# Mutations in a nanobody against a ribosomal protein/NADH dehydrogenase domain-containing protein

The starting design was a 114-residue nanobody modeled against a eukaryotic ribosomal protein/NADH dehydrogenase domain-containing protein. All complexes were computed, and the binding outcomes are predictions drawn from them, not measurements.

Target: MASKLALNAAVSELRFVLCQSSPSSAGTREFVSKSYEAIKKANPRLPVLIREAAGAEPSLFVRTAPQGVEKRLSLANLNAADVKKALESLAK

Starting nanobody: QVQLVESGGGLVQAGGSLRLSCAASGSFSNIISRGWYRQAPGKQRELVAAIIFEDSLRYADSVKGRFTLSRDNAKNTVYLQMNSLKPEDTAVYYCNVLADRAYWGQGTQVTVSS

Computed backbone of the complex, before any changes:
């Protein structure tokens, strides 16, 4: 189960941005709270940053080595399962 | 740079039909979803229908069996066919695309009279 969240080895950082209270971030909040531990377990050396900002559009940023290219996806109004699929689409 | 333009709204009698269109100018990379939300006076904006990851259709329970989401990728356009309209469907309908950011149209009014 944890191995299903193993990400591409080139991924050097994940960053989730979310709002603590907004409805648009609800799925992102749920995914992060329930899945953070599993992501770290499957990718123990990968920095996974959680940034909370009032009113923030929920977003996922993925940085890849060696070029350091960063890609962004909006997570607005996605449920937690959709957020997981977004992570998989961007980071695998 | 990217714009979403809705059309097809208007006034219709209960039981009638409307087809909404949302044309996108420009292109998106990494589209997560395309679809429609609506907001009635005094209510929160709610999902009506969306295509998620180009393979999953999601409908609000209140519209299942009456509304059909479809697309024409050659025209970069998403459609919402609304049948058996009820006064409760009266709202401003917004086109939405999720990609690197959330993109929204300006909204089109749908009014269903009894």
């Amino acid at each position: 189960m944890a191995s299903k969240l193993a990400l591409n080895a080139a991924v050097s950082e994940l960053r989730f941005v979310l709002c603590q209270s907004s409805p648009s971030s609800a799925g992102t909040r749920e995914f992060v709270s329930k899945s953070y531990e599993a992501i770290k377990k499957a990718n123990p050396r990968l920095p996974v940053l959680i940034r909370e900002a009032a009113g923030a559009e929920p977003s996922l940023f993925v940085r890849t080595a060696p070029q350091g290219v960063e890609k962004r996806l909006s997570l607005a109004n996605l449920n937690a399962a959709d957020v997981k699929k977004a992570l998989e689409s961007l980071a695998k | 740079q990217v714009q979403l333009v809705e059309s097809g709204g208007g006034l219709v009698q209960a039981g009638g039909s409307l087809r909404l269109s949302c044309a996108a100018s420009g292109s998106f990379s990494n589209i997560i979803s395309r679809g429609w939300y609506r907001q009635a006076p005094g209510k929160q904006r709610e999902l009506v229908a969306a295509i998620i990851f180009e393979d999953s259709l999601r409908y609000a329970d209140s519209v299942k069996g009456r509304f059909t989401l479809s697309r024409d990728n050659a025209k970069n356009t998403v459609y919402l066919q609304m049948n058996s309209l009820k006064p409760e469907d009266t709202a401003v309908y917004y086109c939405n695309v999720l990609a690197d950011r959330a993109y929204w149209g300006q909204g089109t009014q749908v009014t269903v009279s009894s």

Numbering is sequential along each chain. The nanobody's CDR3 ran along a target strand, making backbone hydrogen bonds to Arg72 and Ser74 and to nearby Glu57. CDR1 covered target Leu73 and Leu78, CDR2 met the helix bearing Asp82, Lys85 and Ala86, and framework Tyr37 touched target Asn77. Each trial mutated the parent, the best design so far. Mutated residues are the nanobody's, and their contact partners are the target's.

## 1. Leu98Gln

Leu98, in CDR3, rested against Ala76 and Leu78. With glutamine there, predicted affinity fell sharply. Gln98 hydrogen-bonded to Ser74 and the Ala76 backbone, but nanobody Asp100 lost its backbone bond to Ser74. In this parent, the new bonds apparently did not repay the lost packing and pairing.

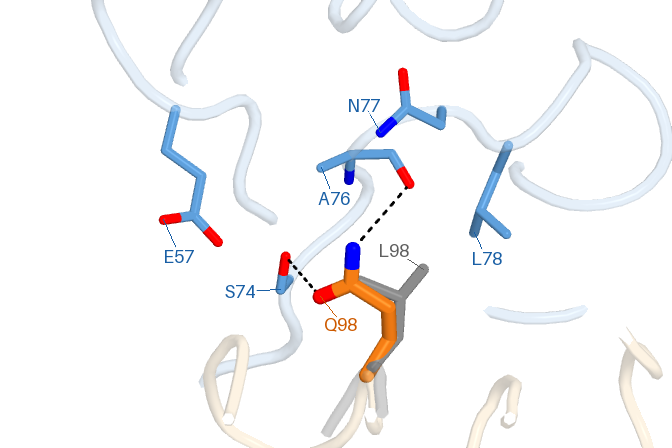
Leu98Gln near Ser74, Ala76 and Leu78, with the old side chain gray, the new one orange and target residues blue. Here and below, any dashes link polar atoms that lie close in one sampled model; a bond that most other predictions lack is treated as absent in the text.

## 2. Ala102Gln

Ala102, in CDR3, made a backbone hydrogen bond with Glu57. The glutamine variant was a much poorer predicted binder. It could not be placed reliably on the target, leaving no contacts to explain the loss.

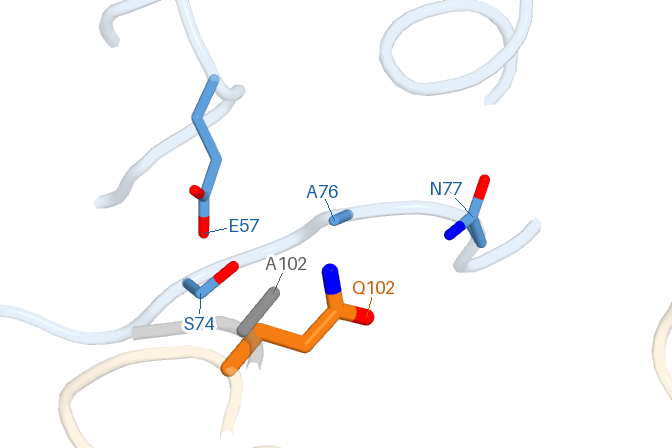
Ala102Gln near Glu57, Ser74, Ala76 and Asn77.

## 3. Ile52Phe

Ile52, in CDR2, only grazed Asp82. Phenylalanine was predicted to boost binding, and the variant became the parent. Its ring reached Leu78, probably extending the nonpolar cover that nanobody Ile32 and Leu98 gave that residue.

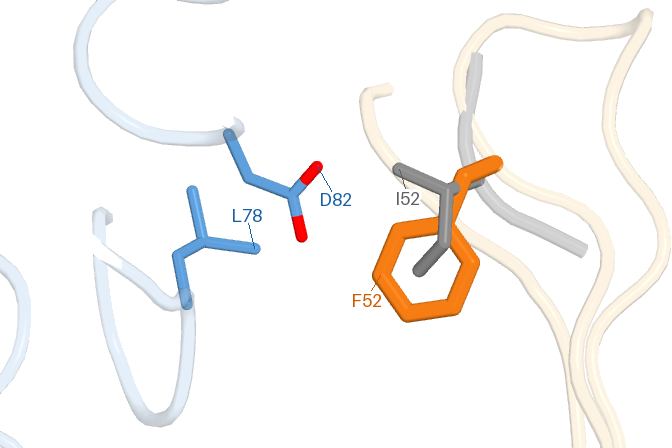
Ile52Phe near Leu78 and Asp82.

## 4. Ala102Gln

The mutation of trial 2 was repeated alongside Phe52, with Ala102 still bonded to Glu57. Predicted affinity rose, and Gln102 was carried forward. The backbone bond persisted and no new contact explained the gain, but the mutation's effect evidently depended on its parent.

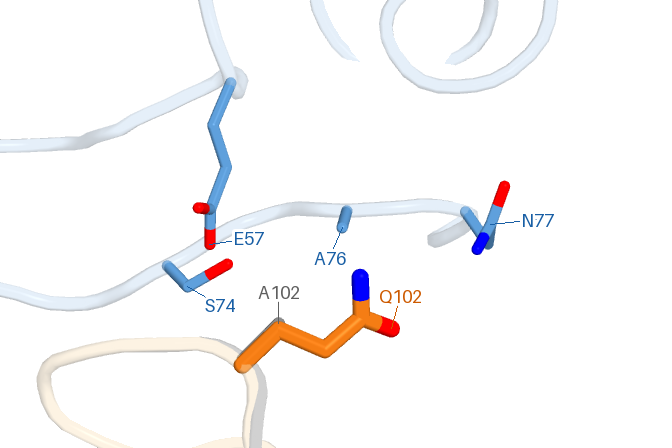
Ala102Gln beside Glu57, Ser74, Ala76 and Asn77.

## 5. Asn30Asp

Asn30, in CDR1, lay at the fringe of Lys71, Leu73 and Leu90. Aspartate left predicted affinity essentially unchanged and was not kept. Its contacts were equally faint, and it formed no salt bridge with Lys71.

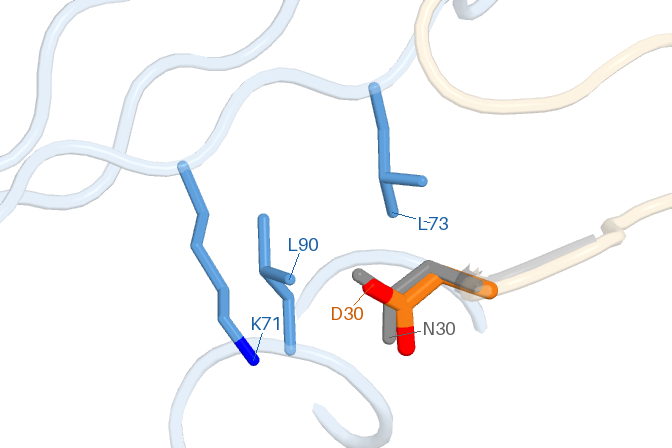
Asn30Asp near Lys71, Leu73 and Leu90.

## 6. Gln102Leu

Gln102 held the backbone bond to Glu57. The leucine variant was far inferior by the score and had no dependable binding mode. A bulky nonpolar group may suit this polar edge less well than glutamine or the small alanine.

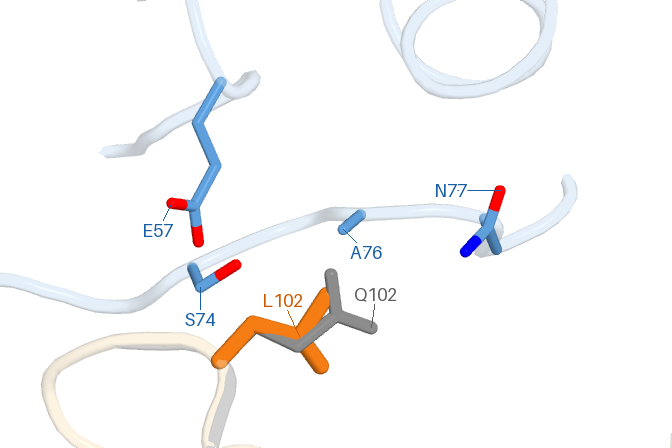
Gln102Leu laid onto the parent's pose, near Glu57, Ala76 and Asn77.

## 7. Leu98Asn + Asp100Gln

Leu98 lay against Ser74, Ala76 and Leu78, while Asp100 made backbone bonds with Arg72 and Ser74. Together the mutations were predicted to diminish binding greatly. Both new residues merely brushed the target, suggesting that CDR3 had loosened from the strand, though neither could be blamed alone.

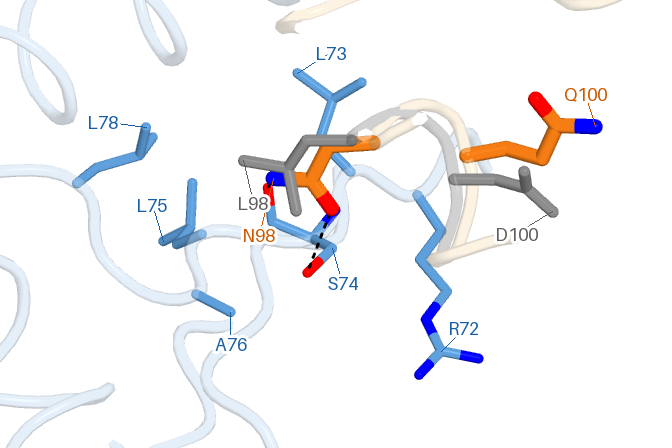
Leu98Asn + Asp100Gln along Arg72, Ser74, Ala76 and Leu78.

## 8. Phe53Tyr + Arg101Leu

Phe53, in CDR2, leaned on Asp82, Lys85 and Ala86, and Arg101, in CDR3, touched the like-charged Arg72. Predicted affinity fell steeply, and the model found no trustworthy arrangement. Any relief of repulsion may have been outweighed by crowding from the hydroxyl or by loss of the arginine's contact.

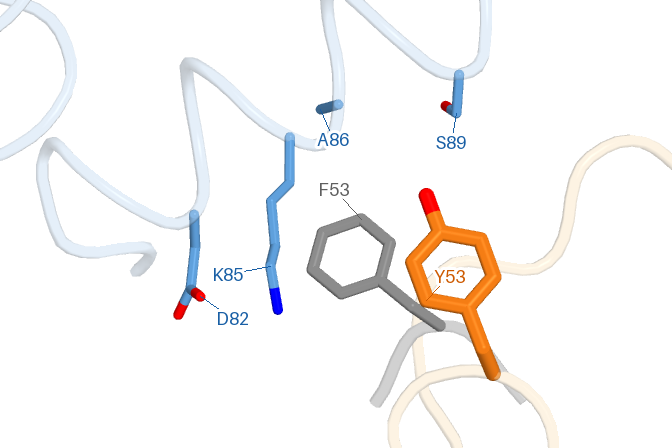
Phe53Tyr laid onto the parent's pose, near Asp82, Lys85, Ala86 and Ser89.

## 9. Arg58Lys

Arg58, in CDR2, formed a salt bridge with Asp82. Lysine gave a far poorer predicted binder whose position was uncertain. Because the charge was retained, arginine's reach and flat, multiply hydrogen-bonding guanidinium group probably mattered.

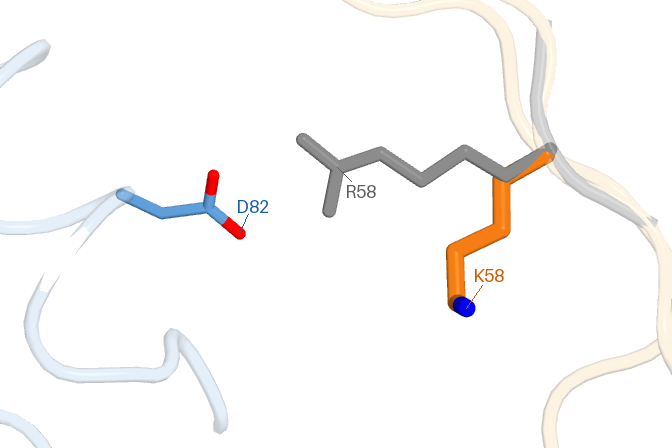
Arg58Lys laid onto the parent's pose, near Asp82.

## 10. Phe53Glu + Leu98Asn

Phe53 covered the helix at Asp82, Lys85 and Ala86, and Leu98 met Ser74, Ala76 and Leu78. The double mutant was greatly inferior by the score and lacked a reliable pose. Two nonpolar side chains were removed at once, and glutamate may also have been repelled by Asp82.

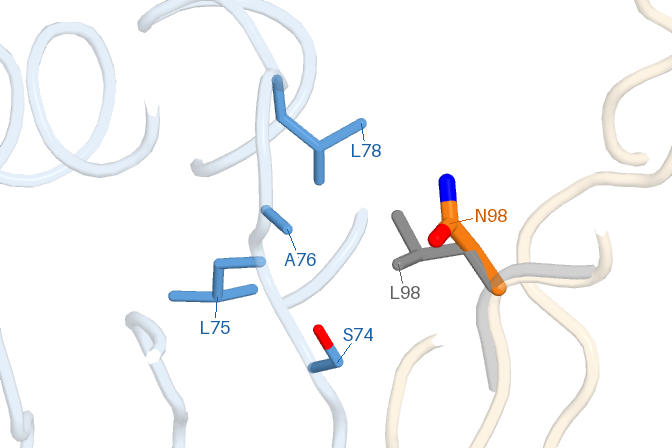
Leu98Asn laid onto the parent's pose, near Ser74, Ala76 and Leu78.

## 11. Arg58Tyr

Tyrosine replaced the arginine paired with Asp82. Predicted affinity fell heavily, and no convincing complex emerged. A phenolic hydroxyl can donate a hydrogen bond, but presumably could not stand in for the ion pair.

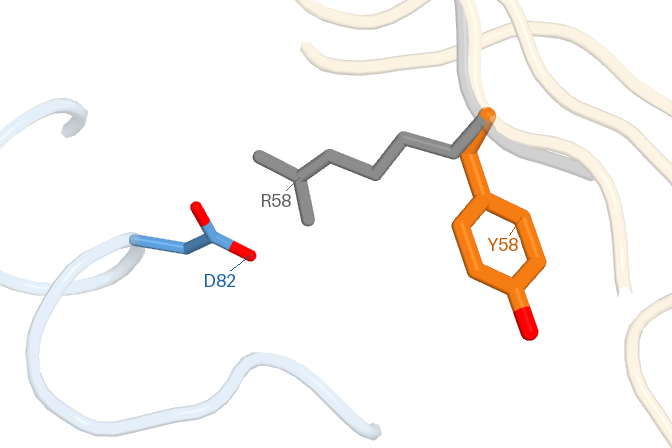
Arg58Tyr laid onto the parent's pose, near Asp82.

## 12. Arg58Ile

The same salt-bridging arginine was changed to isoleucine. This was predicted to diminish binding severely, and the placement was again unresolved. A branched hydrocarbon offers the Asp82 carboxylate neither charge nor hydrogen bonds.

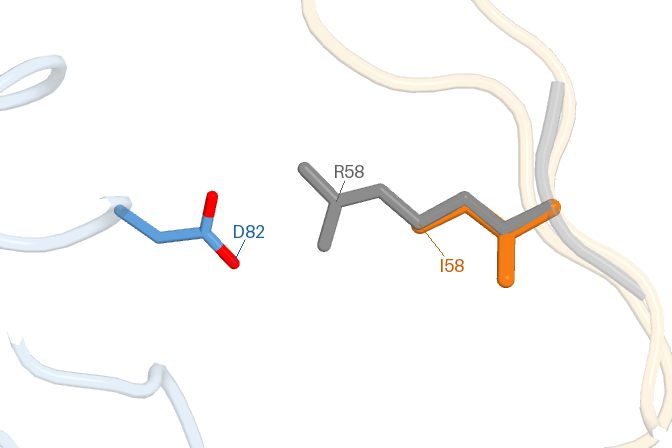
Arg58Ile laid onto the parent's pose, near Asp82.

## 13. Phe52Tyr

Phe52 sat against Leu78. Adding a hydroxyl made a much poorer predicted binder with no settled pose. The polar group may have been crowded, or buried without a partner, in this nonpolar contact.

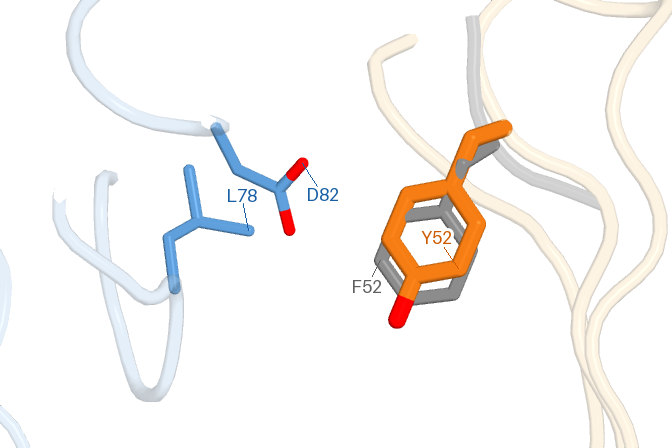
Phe52Tyr laid onto the parent's pose, near Leu78 and Asp82.

## 14. Ile32Val + Leu98Asn

Ile32, in CDR1, covered Leu73 and Leu78, and Leu98 touched Ser74, Ala76 and Leu78. Predicted affinity fell, though less than with the earlier Leu98Asn pairs. Val32 kept both leucine contacts, while Asn98 bonded to the Ala76 backbone but left Leu78. Thinner nonpolar cover is a plausible cause, to which either mutation could have contributed.

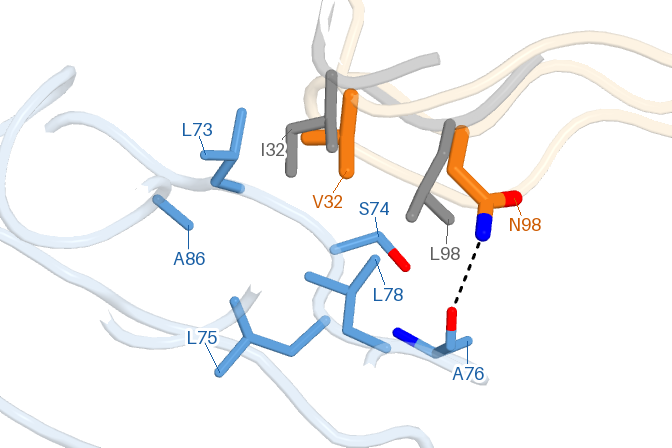
Ile32Val + Leu98Asn near Leu73, Ala76 and Leu78.

## 15. Leu98Ile + Arg101Asn

Leu98 lay over Ser74, Ala76 and Leu78, with Arg101 against Arg72. The pair was far inferior by the score and could not be positioned with confidence. Either isoleucine's different branching or the shorter side chain at 101 might have unsettled CDR3.

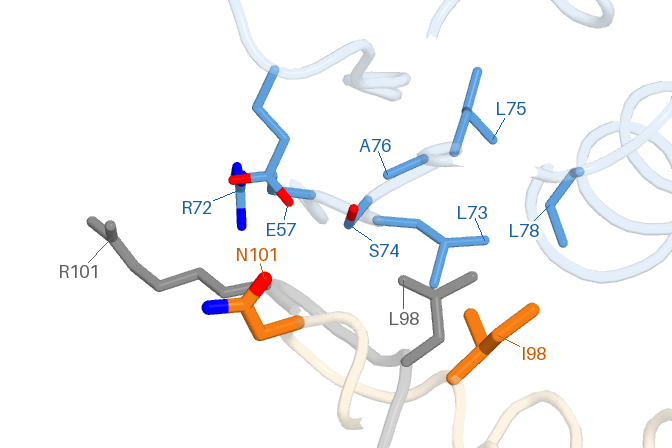
Leu98Ile + Arg101Asn near Glu57, Arg72, Ser74, Ala76 and Leu78.

## 16. Ser56Asp + Leu98Gln

Ser56, in CDR2, had no persistent partner, and Leu98 contacted Ser74, Ala76 and Leu78. Predicted affinity rose, and this variant became the parent. Gln98 hydrogen-bonded to the backbones of Ser74 and Ala76, and Asp56 came just within reach of the oppositely charged Lys85. Nanobody Asn30 settled against Leu90, while Gln102 lost its bond to Glu57.

Unlike in trial 1, the Asp100 backbone bond to Ser74 survived, and Phe52 may have made leucine's cover of Leu78 dispensable. Neither mutation was tested alone in this parent, so the credit cannot be divided.

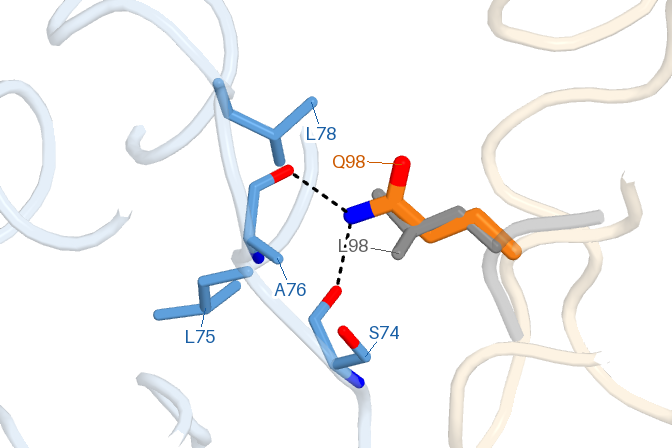
Leu98Gln near Ser74, Leu75, Ala76 and Leu78.

## 17. Ile32Gln

Ile32 spanned Leu73 and Leu78. Glutamine was predicted to diminish binding substantially. It retained only Leu73, and nanobody Asn30 lost Leu90, consistent with a polar amide fitting this hydrophobic patch poorly.

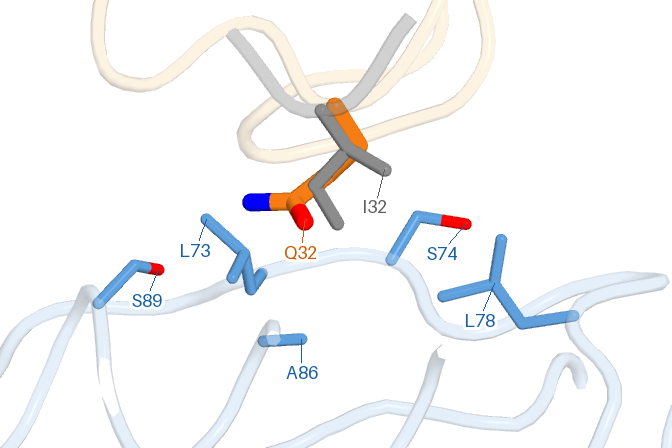
Ile32Gln near Leu73, Leu78 and Ala86.

## 18. Arg101Pro

In this parent, Arg101 only skimmed Glu57, Arg72 and Ser74. The proline variant was a far poorer predicted binder. Pro101 grazed Arg72, and neighboring Asp100 traded its backbone bonds to Arg72 and Ser74 for packing and a side-chain bond to the Arg72 backbone. Nanobody Phe53 also lost Ala86. Proline's rigid ring probably bent CDR3 out of its pairing with the strand.

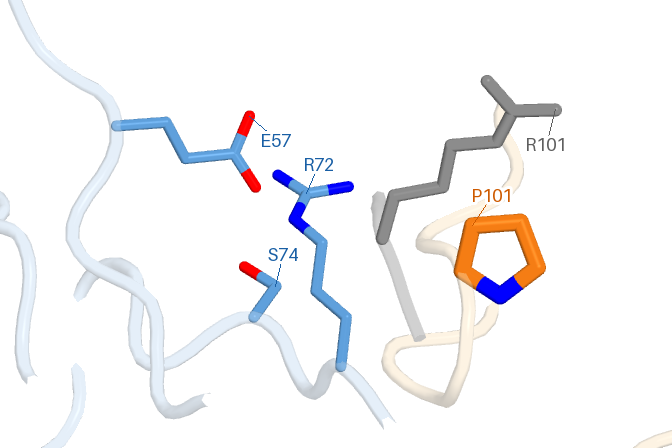
Arg101Pro near Glu57, Arg72 and Ser74.

## 19. Arg58Val

Arg58, still bridged to Asp82, was replaced by valine. Predicted affinity fell sharply, with no credible placement on the target. Like the other replacements here, valine presumably could not reproduce the guanidinium–carboxylate pairing.

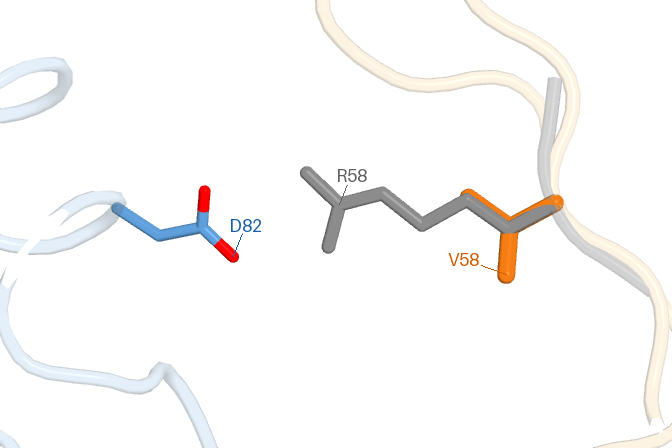
Arg58Val laid onto the parent's pose, near Asp82.

## The final design and what the target favors

The best design came from trial 16 and carried Ile52Phe + Ser56Asp + Leu98Gln + Ala102Gln. It was a far better predicted binder than the starting nanobody, and its interface was modeled with confidence.

Final nanobody: QVQLVESGGGLVQAGGSLRLSCAASGSFSNIISRGWYRQAPGKQRELVAAIFFEDDLRYADSVKGRFTLSRDNAKNTVYLQMNSLKPEDTAVYYCNVQADRQYWGQGTQVTVSS

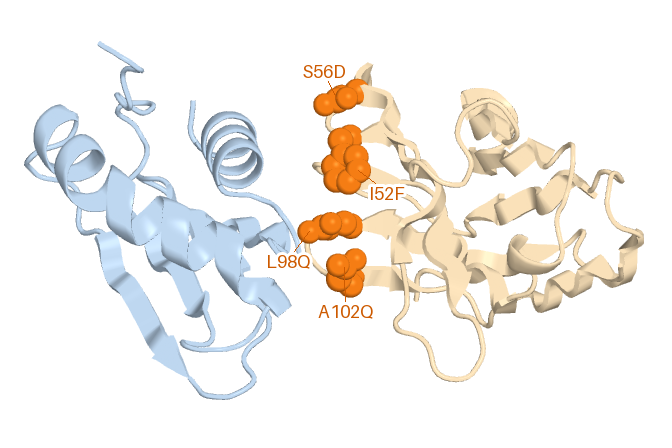
The whole final complex, with the target pale blue, the nanobody pale orange and side chains that differ from the start as orange spheres.

The predictions favor a CDR3 whose backbone, at Ala99 and Asp100, bonds to target Arg72 and Ser74. Glutamine suited position 98, bonding to the Ser74 and Ala76 backbones, and position 102, finally resting on Ala76, but each helped only in a later parent, and Gln98 only alongside Asp56.

Target Leu73 and Leu78 call for a nonpolar side chain such as Ile32, with nanobody Asn30 bordering Leu90. Phenylalanine was favored at 52, although its Leu78 contact was not prominent in the final model. On the target helix, the predictions favor Arg58 paired with Asp82 and Phe53 against Asp82, Lys85 and Ala86, though Phe53 was changed only in pairs.

They argue against replacing Arg58, even with lysine, and against tyrosine at 52, glutamine at 32, proline at 101 and leucine at 102. Every variant with asparagine at 98 also fared worse, though each carried a second mutation.